A binder for this site faced a mixed chemical problem: it had to cover greasy side chains on the target's helices while meeting the backbone groups of a strand and the charged residues around it. The target was a DUF1064 domain-containing protein from a marine sediment metagenome, and the binder was a 91-residue miniprotein. All structures and outcomes here were computed, and no affinity was measured.

Target sequence: MQDRTIHYQWRNKPEEIVIGGQKNKFKSQVEKRWALYLESLLKLGAIQSWEYEPKKFEFGERWRVRKQYTPDFFIREDGEEFYQEIKTSMRQVDVLRFRCLRADYPDVRIVLVIFGPEHTRKANQNRLRSNARKYVERIVFANPLLKQFGI

Starting binder: MSAEEIIRRLQEILKQGSPSTNDAMLELLEELAKMDNKEEILAKAIENATPKSILRLTKIVFEEFKDDPDLQRALIKAVTPYYTYRSKDEQ

The binder's fourth and fifth helices lay against the target's Leu41, Leu44, Gln148 and Phe149, and a short binder strand ran alongside the target's Ile139. Each variant was built on the best design so far, called the working design.

Owing to Y83F, the complex was predicted to weaken greatly. Binder Tyr83 had paired its backbone with target Phe141, rested on Pro144 and Leu145, and hydrogen-bonded to Gln148. Phenylalanine lacks only the hydroxyl, but the variant had no reliable placement on the target, so the cause remained uncertain.

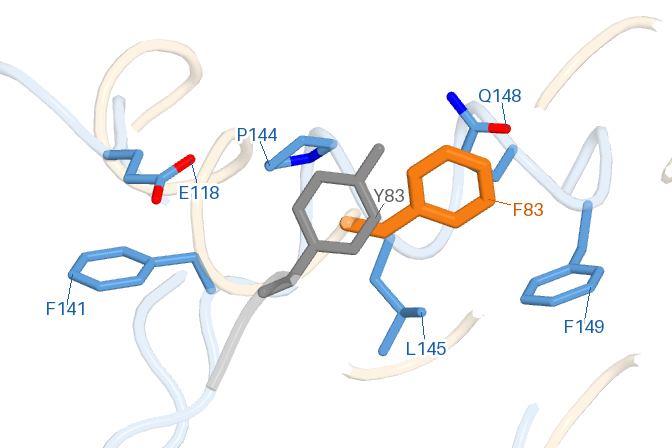
Y83F near target Phe141, Pro144, Leu145 and Gln148, with the old side chain gray, the new one orange and target residues blue. In every panel, a dashed line is a polar contact in that particular model; the text counts only contacts that most of the models share.

The Y82D variant's affinity was estimated to be far lower than that of the working design, and no dependable complex emerged. Binder Tyr82 had only grazed target Glu118, so lost contact explained little. Placing an acid near that glutamate may have been unfavorable.

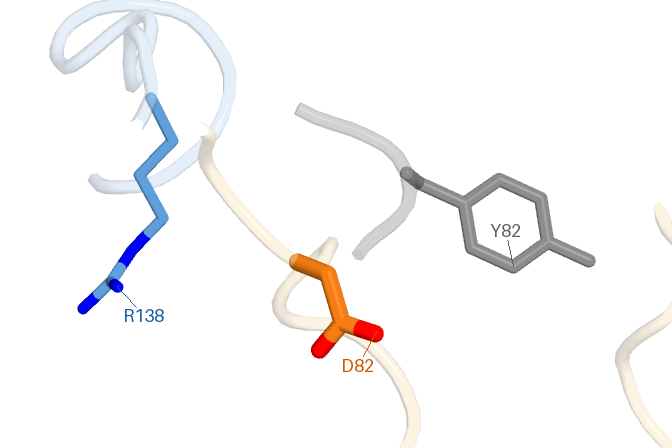
Y82D with target Arg138.

With L55Q and R73E, the complex was expected to form much less readily. Binder Leu55 had leaned on target Gln148, while Arg73 had hydrogen-bonded to the backbone of Leu44 and covered Gly45 and Ala46. Glutamate cannot donate such a bond, a plausible reason why the model failed to settle, though either mutation could have been responsible.

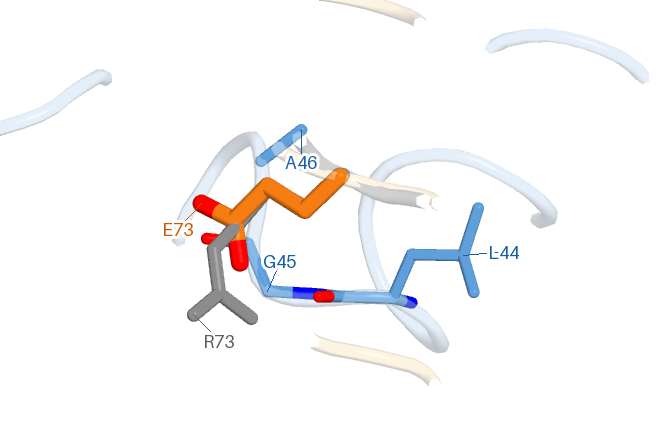
R73E beside target Leu44, Gly45 and Ala46.

Owing to L55R and I76V, the complex was predicted to strengthen. Binder Arg55 kept leucine's contacts with target Gln148 and also lay against Lys147, despite their shared positive charge. The smaller Val76 stayed on target Phe149 but no longer reached Leu41. Arginine's long chain may have added useful packing, although the two effects could not be separated. Both mutations entered the working design.

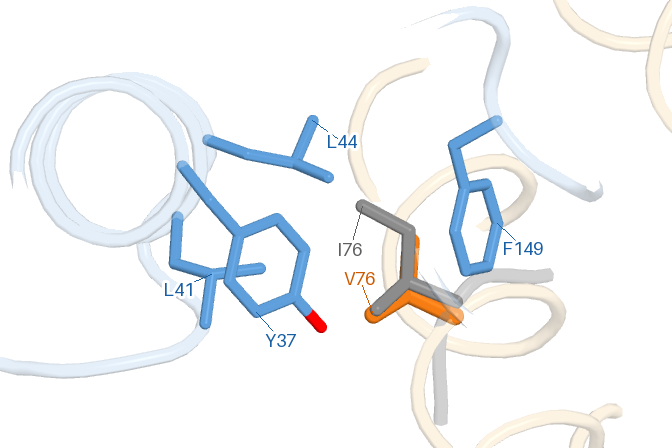
I76V among target Tyr37, Leu41, Leu44 and Phe149.

The R73Y variant's affinity was estimated to fall far below the working design's, with no trustworthy binding geometry. A rigid tyrosine ring probably could not reproduce the way binder Arg73 lay along target Leu44, Gly45 and Ala46 while bonding to the backbone.

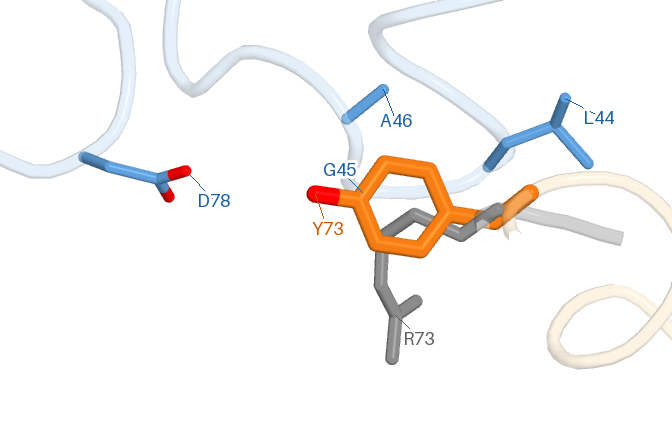
R73Y with target Leu44, Gly45, Ala46 and Asp78.

With F62L, P69D, Y82F and Y83L, the complex was expected to form much less readily, and its arrangement became uncertain. Binder Phe62 had covered target Leu44 and Phe149, and Tyr83 had covered Pro144 and Leu145; Pro69 and Tyr82 had been marginal. Removing both of those interface rings may have cost too much packing, but no single mutation could be blamed.

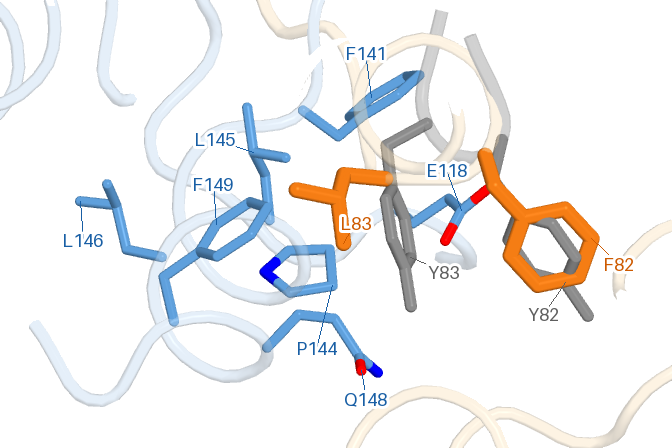
Y83L and Y82F near target Glu118, Phe141, Pro144, Leu145 and Gln148.

Owing to P69I, the complex was predicted to strengthen. Binder Pro69 had merely brushed target Leu44, whereas isoleucine rested against it. This hydrophobic pairing apparently outweighed losses elsewhere, where binder Lys88 gave up its contacts with target Ser130 and its backbone bond to Arg133. Ile69 was carried forward.

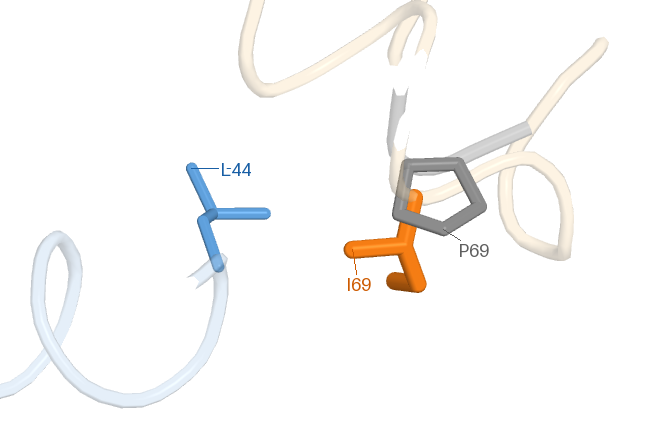
P69I beside target Leu44.

The Y85W variant's affinity was estimated to be higher than that of the working design. Binder Tyr85 had hydrogen-bonded to target Glu118, paired its backbone with Ile139, and lain against Arg133 and Phe141. Tryptophan preserved all of this and extended the packing to Glu118, Arg129 and Ile139. Its broader ring probably filled the space better while still offering a hydrogen bond donor, and it was kept.

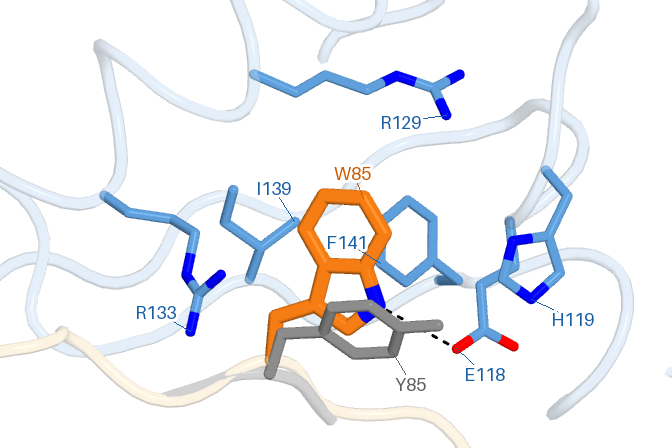
Y85W among target Glu118, Arg129, Arg133, Ile139 and Phe141.

With E64D, the complex was expected to form about as readily as before. Neither acid at binder position 64 made lasting contact with the target, and the working design retained Glu64.

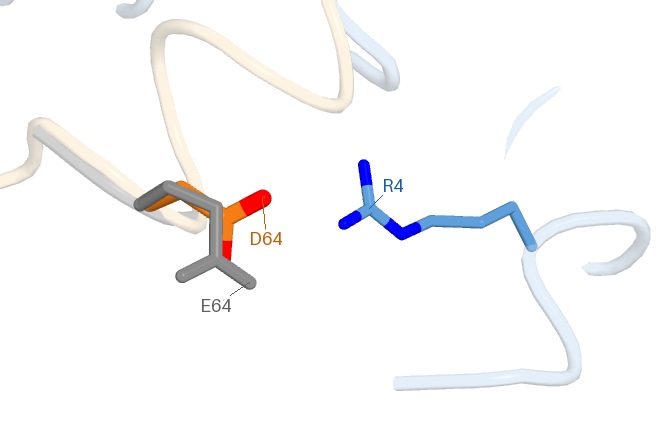
E64D with target Arg4.

Owing to E30D, I54Y, K59A and F65L, the complex was predicted to weaken. Of the replaced binder residues, only Ile54 had steadily touched the target, at Gln148, and tyrosine did not. Binder Pro51 and Arg55 also lost hold of Gln148, although Lys88 regained its backbone bond to target Arg133. The loosening around Gln148 was a likely cause, but could not be traced to one mutation.

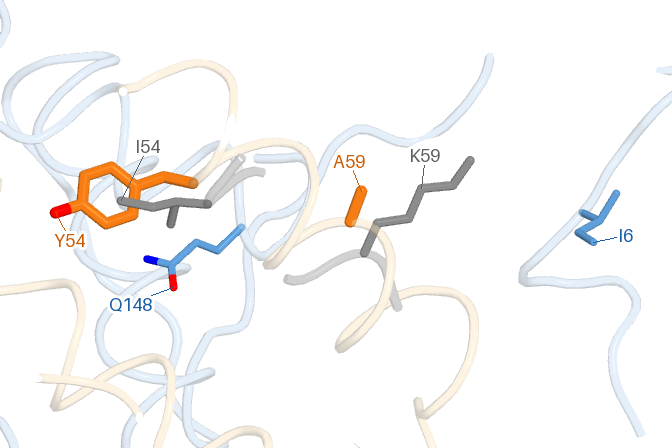
I54Y and K59A with target Ile6 and Gln148.

The affinity of the variant carrying Y83E and E90F was estimated to be far lower than the working design's, and it found no convincing position on the target. Binder Glu90 had hardly met target Glu137. The likelier culprit was position 83, where a charge replaced a ring lying on the target's nonpolar Pro144 and Leu145.

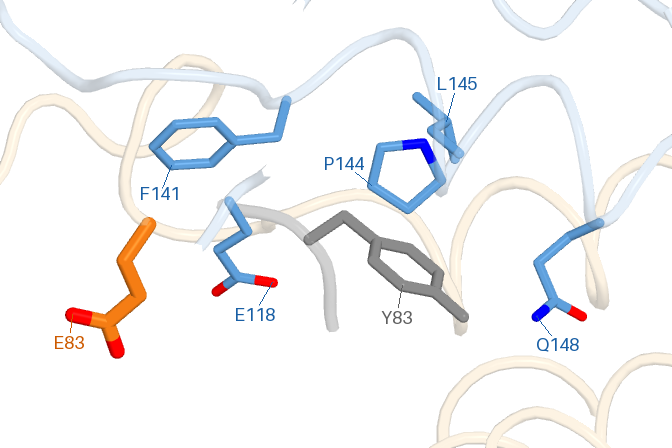
Y83E near target Phe141, Pro144, Leu145 and Gln148.

With S87Q, the complex was expected to form about as readily. Binder Gln87 kept serine's hydrogen bond to the backbone of target Arg133 but lost its packing and backbone pairing with Glu137, suggesting that those contacts were dispensable here. Ser87 stayed.

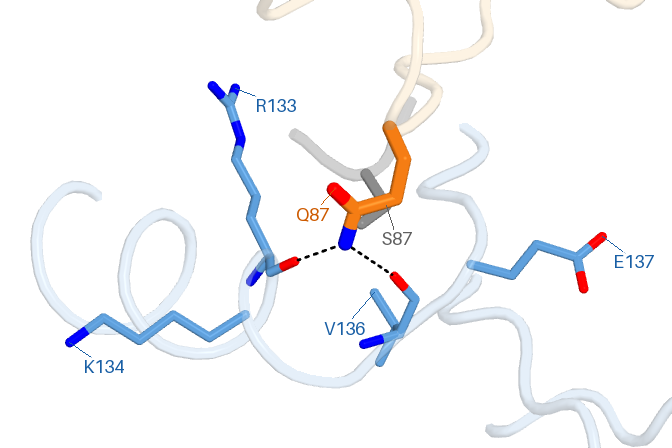
S87Q near target Arg133, Val136 and Glu137.

Owing to V76T, the complex was predicted to weaken. Binder Thr76 still met target Phe149 and additionally touched Leu44, while binder Ser87 slipped off target Glu137. Threonine has nearly valine's shape, so the probable cost was placing a hydroxyl among hydrocarbons. Val76 remained.

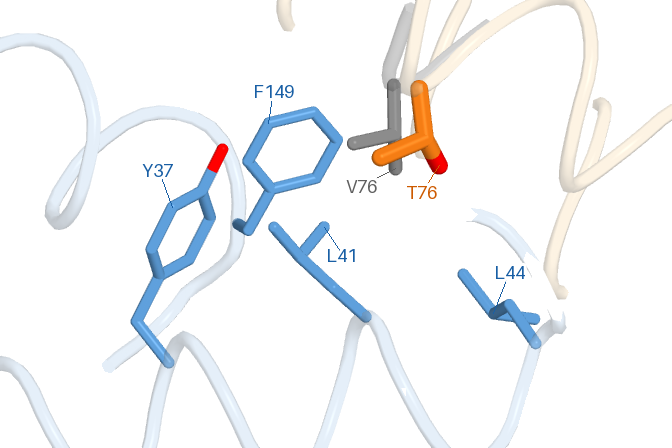
V76T among target Tyr37, Leu41, Leu44 and Phe149.

For the variant combining E30V, R55G, W85Y and S87D, affinity was estimated to be far lower than the working design's. Position 30 stayed clear of the target. Binder Gly55 kept only a backbone bond to target Gln148, Tyr85 lacked tryptophan's contacts with Glu118 and Arg133, and Asp87 scarcely reached Arg133. The binder shifted, gaining a bond from its Thr80 to target Tyr37 but losing further packing on Gln148 and Arg138. Several losses probably added up.

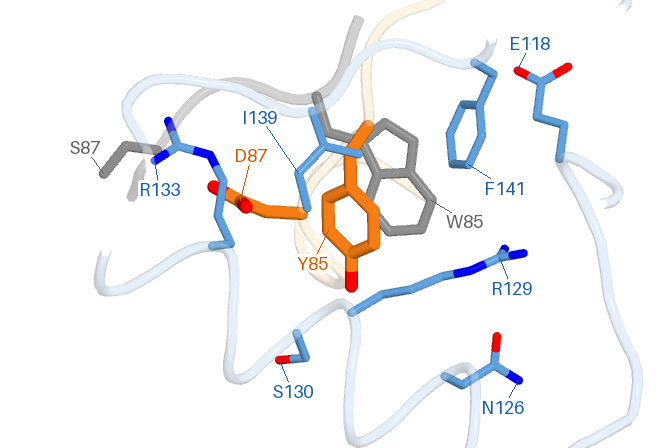
W85Y and S87D near target Glu118, Arg129, Arg133, Ile139 and Phe141.

With G17N, K66P, D67N and S87P, the complex was expected to form less readily. The first three sat in binder loops without lasting target contact. Pro87 still touched target Glu137 but, having neither a backbone NH nor a side-chain donor, lost serine's hydrogen bonds to Glu137 and Arg133. That may have mattered, as might altered loop shapes.

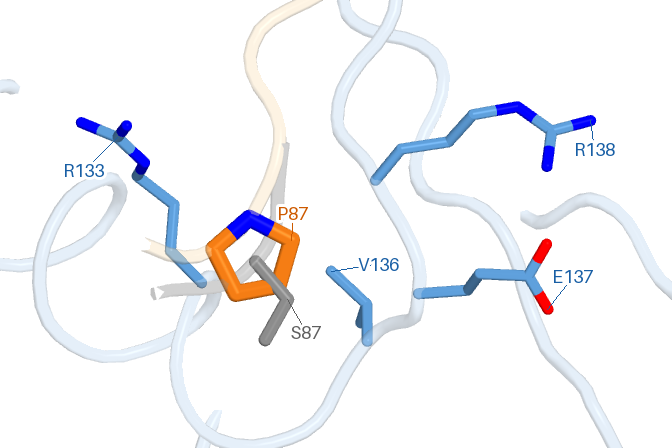
S87P near target Arg133, Val136 and Glu137.

Owing to K52P, T58V, K59R and Y83F, the complex was predicted to strengthen. Binder positions 52 and 59 stayed off the target, and Val58 replaced threonine's hydroxyl with a methyl beside target Phe149, a plausible gain. Phe83 lost the hydrogen bond to Gln148 but kept tyrosine's packing and backbone pairing. Binder Pro51 and Gln72 also lost contact with target Gln148 and Leu44, respectively. Y83F alone had fared very poorly in the starting design, so its effect evidently depended on the surrounding sequence. All four mutations were adopted, with none individually credited.

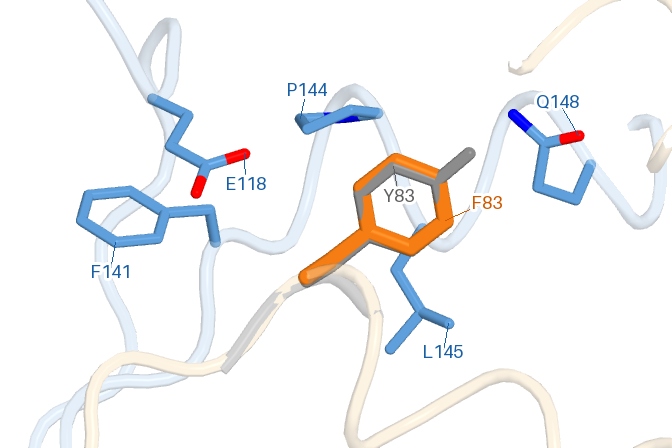
Y83F near target Phe141, Pro144, Leu145 and Gln148.

The affinity of the variant with S20A and K88E was estimated to be far lower than the working design's, and its placement was unresolved. Binder Ser20 had been away from the interface, while Lys88 had lain against target Arg133. Glutamate might seem a natural partner for arginine, so these contacts did not explain the result.

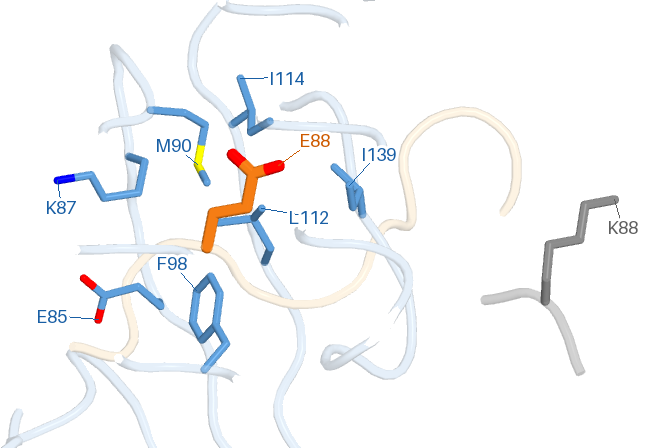
K88E with target Glu85, Lys87, Phe98 and Ile139.

With R86Q, the complex was expected to form much less readily, and no credible arrangement was found. Binder Arg86 had bonded to target Arg133 through its backbone, which glutamine could also do. The contacts left this unexplained, though the lost positive charge may have mattered.

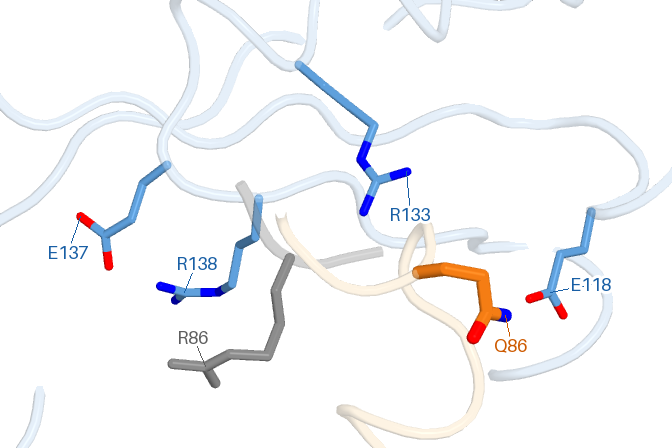
R86Q near target Glu118, Arg133, Glu137 and Arg138.

The best design overall carried K52P, L55R, T58V, K59R, P69I, I76V, Y83F and Y85W. It had a confidently modelled interface and was predicted to bind far better than the starting binder.

Final binder: MSAEEIIRRLQEILKQGSPSTNDAMLELLEELAKMDNKEEILAKAIENATPPSIRRLVRIVFEEFKDDIDLQRALVKAVTPYFTWRSKDEQ

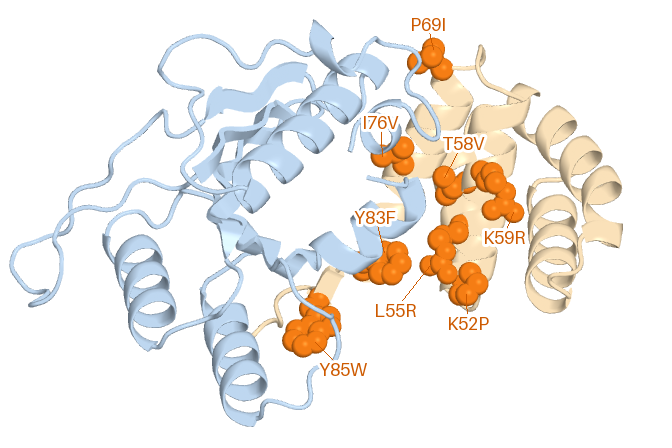
The final complex, with the target pale blue, the binder pale orange and side chains that differ from the start shown as orange spheres.

The predictions favored nonpolar binder side chains over the target's hydrophobic patch: Val58, Phe62 and Val76 on Phe149, and Ile69 on Leu44. They favored an aromatic ring at binder position 83 against target Pro144 and Leu145, with its hydroxyl dispensable in the final setting, and tryptophan at 85, large enough to span target Arg129, Arg133 and Phe141 while bonding to Glu118. Around these, the preferred design kept Ile54 and Arg55 on target Gln148, Arg73 at the backbone of target Leu44, and serine at 87, where glutamine did about as well. The predictions argued against a hydroxyl at binder position 76, aspartate at 82, and tyrosine at 73 or glutamine at 86 in place of arginine. Less certainly, because other mutations accompanied them, they disfavored acids at 73, 83, 87 and 88 and proline at 87.